# Nanobody designs against a bacterial ASCH domain-containing protein

Target, an ASCH domain-containing protein from bacteria: MKALSVVTHAGELICSGKKTLEIRRWLPEEIPLIDLAIVQNQHRLSMERPTDEEGMVVAVVDVCCVREWDREDAESACSQWDSGWYAWELENIRVVRGKFKAPAKRRIYSIDIDYETLSFTEHYQKK

Starting nanobody, numbered sequentially along its chain: QVQLVETGGGLVQAGGSLRLSCAASGNIRRIDEMGWFRQAPGKQRELVAAITYGGRAAYADSVKGRFTISRDNTKGSVYLQMNSLKPEDTAVYYCAADIITLGGTLDMYWGRGTQVTVSS

In silico complex, binder last:
Amino acid sequence: MKALSVVTHAGELICSGKKTLEIRRWLPEEIPLIDLAIVQNQHRLSMERPTDEEGMVVAVVDVCCVREWDREDAESACSQWDSGWYAWELENIRVVRGKFKAPAKRRIYSIDIDYETLSFTEHYQKK
Amino acid sequence: QVQLVETGGGLVQAGGSLRLSCAASGNIRRIDEMGWFRQAPGKQRELVAAITYGGRAAYADSVKGRFTISRDNTKGSVYLQMNSLKPEDTAVYYCAADIITLGGTLDMYWGRGTQVTVSS
């Protein structure tokens, strides 16, 4: 699966359905990103240690729209607004049941987990 | 947006010294870790040195004792003092900065690079 890493607080907000926008300064190479794994960091990434081998898959999402964000997006992003960023709309948020270990890395990367092996506790859909 | 510009590269004899500088511009208040990477022709880009916002430095084994990284958090600048240079230090040197996203994750940004050539 393709994956995107987030920090613990951001991962928790996605899993609760409160955070429906992820804010990045860059665009994905391709849209849509279907079945994107959200990998929650256990340890902070660094230049010396660019991979956190203790990451956890907490959610699976779809990203079909990436846009410049505006001030009204601050609540859905669970963040203070600032100019020069892109909002990634998180759709079809599926909260992963159990503990699925995967490495956390920067940017979009591949993890060795099949979607069919995952089970979900919650499902937040955009209608 | 953050932009990174390296200066201070050039040609130097083995045993010589160079000081690389990197200046960040734009929204520098979200800059966290800064560092230097290098890439020789036909080789993978490798970490040379990194420094945290608080000033804790880390070095590749091949440069320990010869290179010193430092930073100025007010200017958003990072520096690499390179002493006792060897021909194997010849590479393009890239400045890197980690930016804390608004969600608390890290994005890494790269400069254009500056050439360092050490003649034997």

All structures and binding effects described here were computed, not measured.

## CDR3 and the target surface from V7 to W85

The first design, T105L in the binder's CDR3, ranked about the same as the starting sequence. Threonine had hydrogen-bonded to target R24, whereas leucine, with no hydroxyl, rested against target V7. Trading a polar contact for a nonpolar one may have roughly balanced out, although contacts elsewhere changed too. T105 stayed.

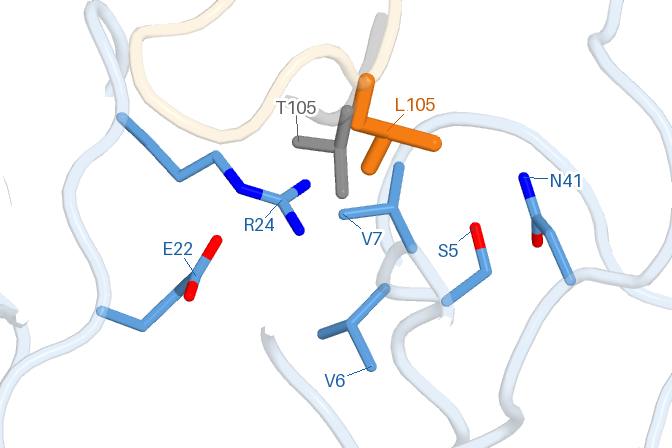
T105L near target V7, E22 and R24, with the old side chain in gray, the new one in orange and target residues in blue. Here and below, any dashes link polar atoms that lie close in one sampled model; the discussion ignores those that don't recur across predictions.

With L102V, also in CDR3, predicted binding was stronger. Leucine had lain against target I23, D82 and W85. Valine kept I23 and W85 and met W69 and S79 in place of D82, suggesting that a shorter, branched side chain sat better in this largely hydrophobic patch. This design became the parent sequence, the base for subsequent replacements.

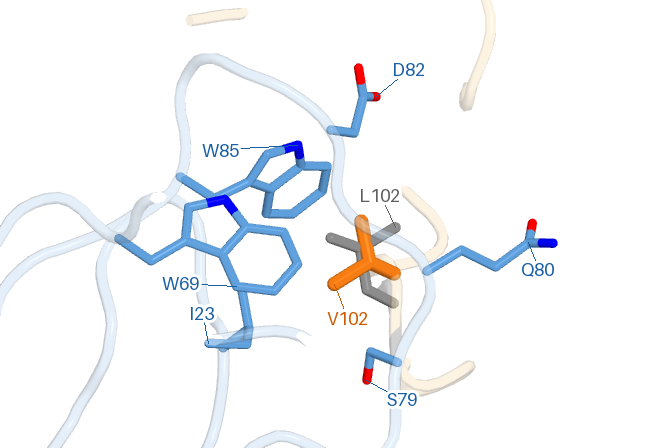
L102V among target I23, W69, S79, D82 and W85.

A design combining N27E in CDR1 with G103Y and M108W in CDR3 ranked far worse. Binder N27 had only grazed target R25, and glutamate brought a negative charge close to target D82. Y103 reached target H9 and L13, while W108 added target S46 to the methionine's partners, M47 and R106. The binder shifted, and its R29 and R30 lost their salt bridges to D82. Charge repulsion, added bulk or both could have been responsible, and none of these replacements was kept.

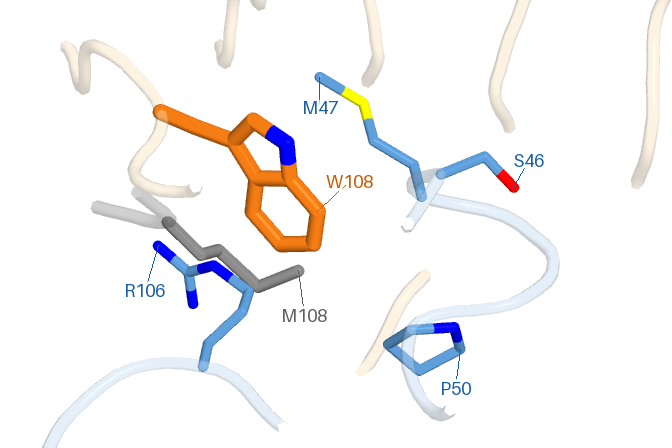
M108W beside target S46, M47, P50 and R106.

Together, the CDR3 replacements A97N, I100T and V102T made predicted binding much weaker. Binder position 97 remained at the fringe of target M47, and T100 gained a hydrogen bond to target R44. T102 made a backbone hydrogen bond with target S79 but lost valine's contacts with I23, W69 and W85. Threonine is shaped like valine but more polar, so lost hydrophobic contact was a plausible cause, though not an isolated one. The parent sequence was retained.

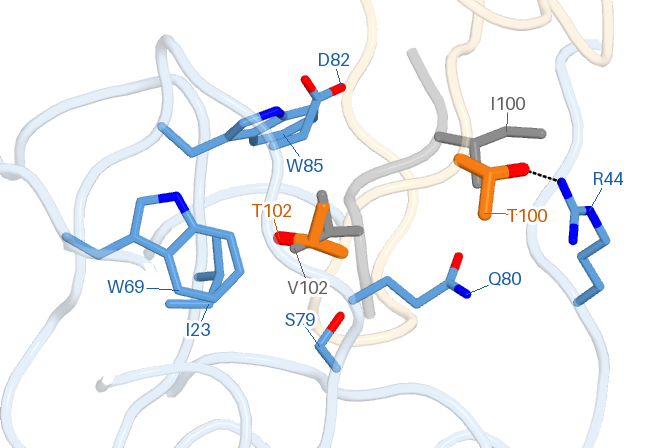
V102T and I100T with target I23, R44, W69, S79 and W85.

## Around target M47

A50S, in CDR2, was predicted to be harmless but brought no gain. Serine sat against target M47 as alanine had, and its hydroxyl found no new target partner. The parent sequence kept alanine.

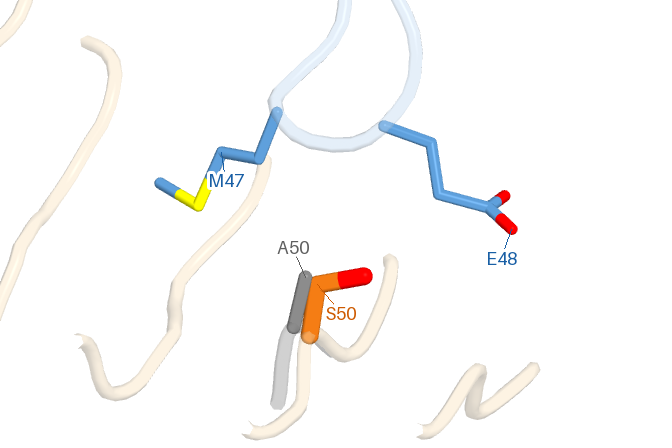
A50S next to target M47 and E48.

The CDR1 replacement G35Q was expected to give a much weaker binder and was dropped. Glycine had been in marginal contact with target M47, and with glutamine the nanobody could not be placed reliably on the target. There may have been no room for a long side chain, but no dependable contacts were available to confirm this.

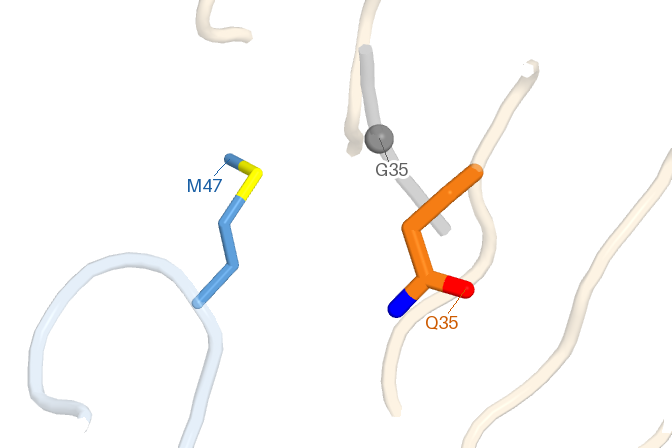
G35Q near target M47.

## The loops facing target R24, W26, D82 and R106

Replacing three CDR3 residues, as T105R, D107T and Y109F, gave a design that ranked far worse and was set aside. In the parent sequence, T105 had leaned on target R24, D107 had formed a salt bridge with R24 and a hydrogen bond with target W26, and Y109 had only brushed target R25 and W26. The new complex was too uncertain to interpret. Adding a positive charge and removing a negative one beside two target arginines may have been unfavorable.

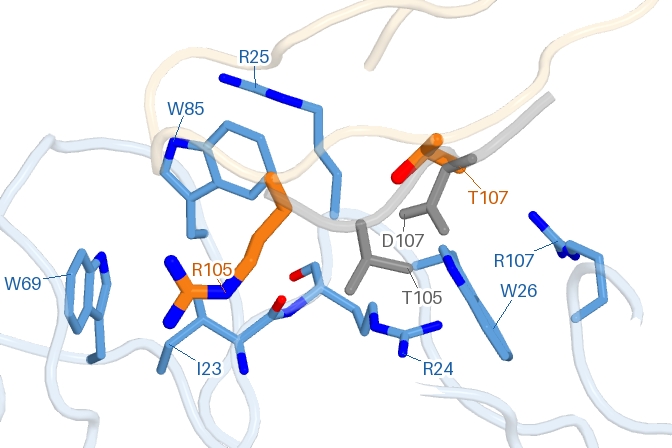
T105R and D107T, overlaid on the parent sequence's pose, near target R24, R25 and W26.

Predicted binding was much weaker for A96I, V102Y and D107W, a CDR3 combination that was not kept. All three enlarged the side chain: at the edge of target M47, in the patch around target W69 and W85, and where aspartate had paired with target R24. No trustworthy binding orientation emerged, so crowding and loss of the salt bridge remained only possible explanations.

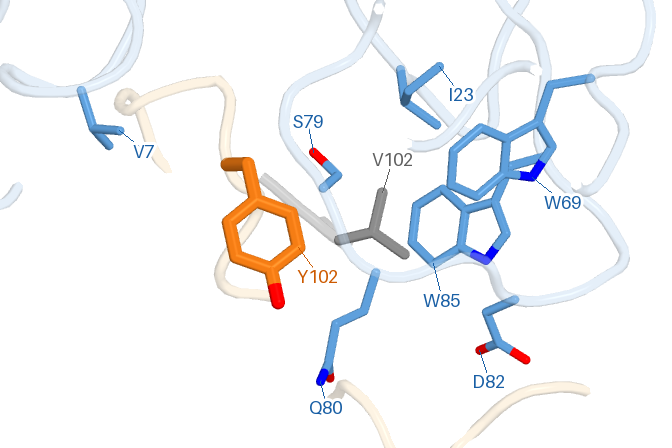
V102Y, overlaid on the parent sequence's pose, among target I23, W69, S79 and W85.

On its own, T105I ranked worse. Isoleucine preserved threonine's contact with target R24 and also reached target V6 and V7, while binder Y109 gained a hydrogen bond to target R25. These contacts did not explain the decline. Neither leucine nor isoleucine had offered a predicted advantage at this position, and threonine stayed.

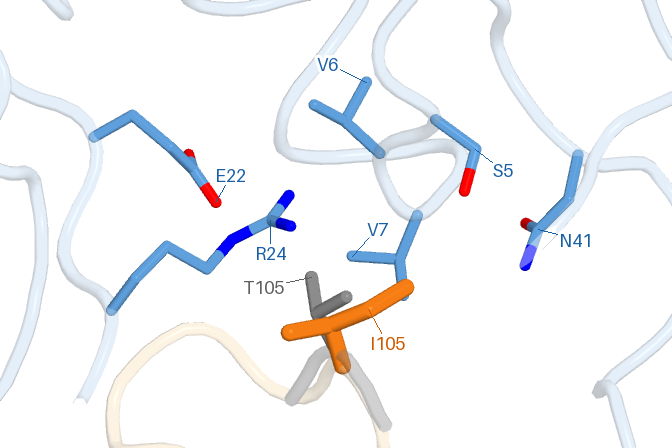
T105I beside target V6, V7 and R24.

The combination of R29F in CDR1 with D98S and G103L in CDR3 was predicted to be very harmful, and the parent sequence stood. Binder R29 had formed a salt bridge with target D82, and binder D98 another with target R106. Neither new side chain could supply the charge, and leucine added bulk where glycine had skimmed target V7 and S79. Any of these changes could have mattered, as the complex could not be modelled with confidence.

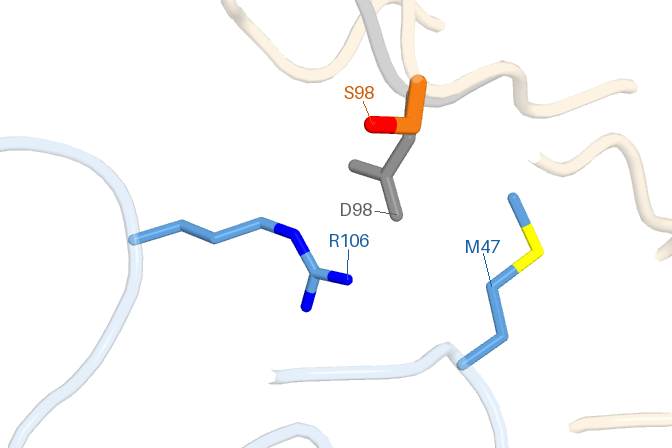
D98S, overlaid on the parent sequence's pose, with target M47 and R106.

## Target R25, R44 and their neighbors

A design carrying E33T in CDR1 with G104D and Y109D in CDR3 was expected to be a stronger binder. T33 still lay against target M47 but gave up glutamate's hydrogen bond to the M47 backbone, which binder D98 now bonded instead. Positions 104 and 109 had hardly engaged the target. As aspartates, they formed salt bridges with target R44 and R25, respectively. Pairing with these arginines may have outweighed contacts lost elsewhere, including that of binder T105 with target R24, though no single replacement could be credited. All three joined V102 in the new parent sequence.

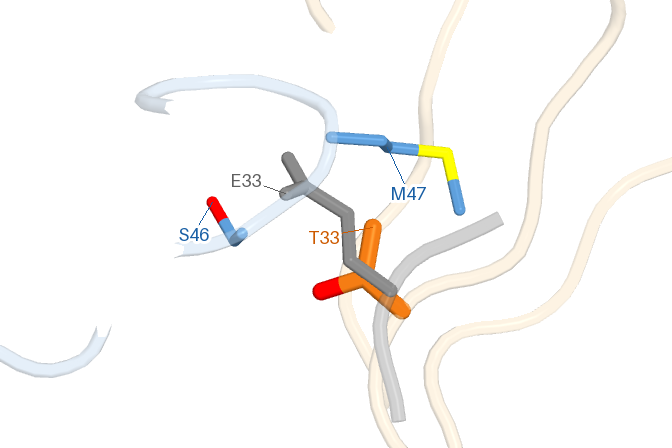
E33T beside target S46 and M47.

N27G in CDR1, made together with T101N and D107T in CDR3, ranked far worse than this parent sequence and was discarded. Binder position 27 lost a faint contact with target D82. N101 stayed against target W85 and added a hydrogen bond to the backbone of target I23. T107 still touched target R25, but aspartate's hydrogen bonds to the R25 backbone and to W26 were gone. Every design that replaced D107 had fared badly, which suggested a role for it, although each carried other replacements too.

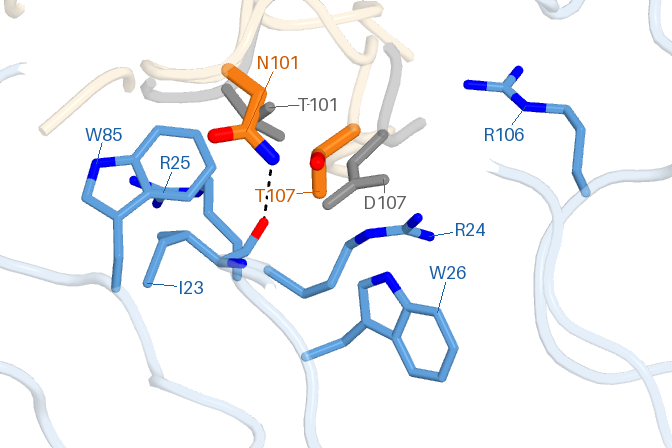
D107T and T101N with target I23, R24, R25, W26 and W85.

## The W69 and W85 patch and the base of CDR3

V102L, which restored the starting residue, made predicted binding much weaker. Leucine touched the same target residues as valine (I23, W69, S79 and W85), so its partners alone did not explain the result. Further along the loop, binder D107 exchanged its hydrogen bond to the target R25 backbone for a salt bridge with that residue, and binder L106 lost contact with target S46. The longer side chain may have altered how CDR3 settled. Valine, now favored over leucine in two backgrounds, stayed.

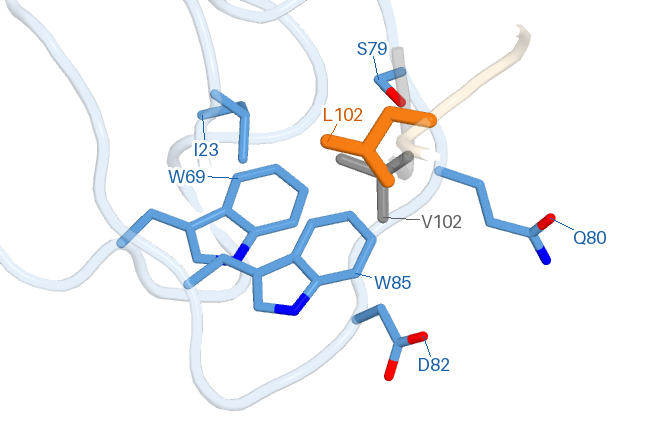
V102L among target I23, W69, S79 and W85.

The V102N design ranked worse and was not adopted. Asparagine hydrogen-bonded to target S79 but lost valine's contacts with target I23, W69 and W85. The polar bond apparently did not make up for the hydrophobic contact, consistent with the earlier design containing T102.

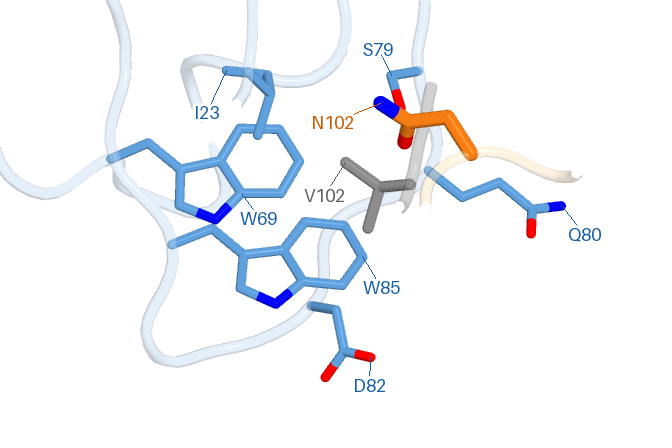
V102N with target I23, W69, S79 and W85.

A97V, near the start of CDR3, left predicted binding essentially unchanged. Valine, like alanine, only brushed target M47, so its extra carbons seemed to add little. The parent sequence kept A97.

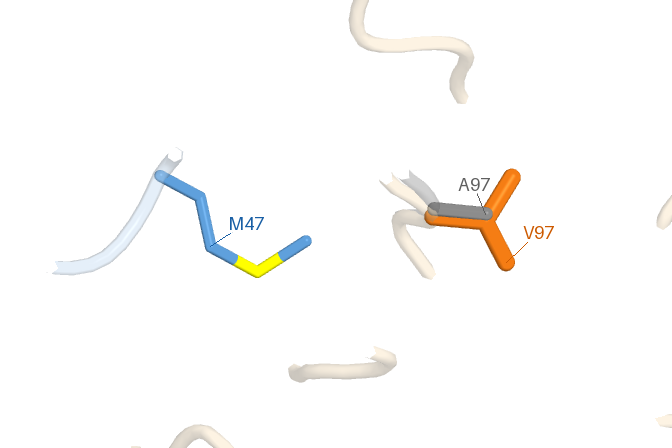
A97V near target M47.

## The whole interface

The best design carried E33T, L102V, G104D and Y109D. It ranked far better than the starting nanobody, and its interface was predicted with confidence.

Final sequence: QVQLVETGGGLVQAGGSLRLSCAASGNIRRIDTMGWFRQAPGKQRELVAAITYGGRAAYADSVKGRFTISRDNTKGSVYLQMNSLKPEDTAVYYCAADIITVGDTLDMDWGRGTQVTVSS

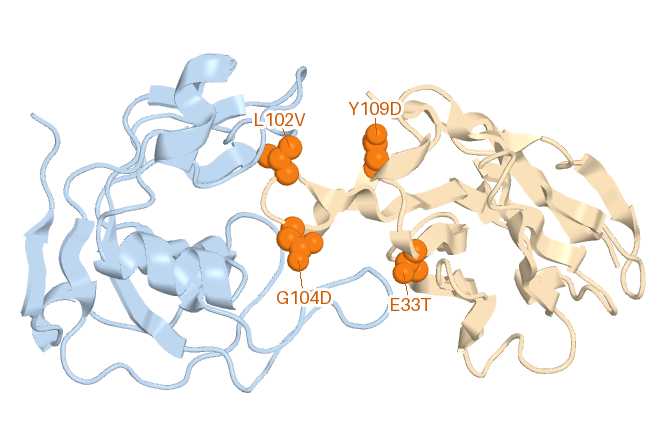
The final complex, with the target in pale blue, the binder in pale orange and the side chains that differ from the start as orange spheres.

The predictions favored a compact hydrophobic side chain at binder position 102, against target I23, W69, S79 and W85. This was the best-isolated preference, since valine outranked both the longer leucine and the polar asparagine in single replacements.

They also favored complementary charges. Binder D32 and D104 paired with target R44, D109 with target R25, and D98 with target R106, while D107 hydrogen-bonded to target W26 and the R25 backbone. In the other direction, binder R29 and R30 paired with target D82, and R56 with target E48. Support for these pairings came from modelled contacts and combined replacements, so their individual worth remained uncertain. Target M47 was surrounded by binder T33, F37, L47, A50, D98 and M108, a largely nonpolar setting that tolerated serine at position 50.

The predictions argued against glutamine in place of binder G35 and gave no reason to put a larger hydrophobic residue at 105. More tentatively, they disfavored an acidic residue near target D82, bulky side chains at binder position 103, and removal of the charges on binder R29, D98 or D107.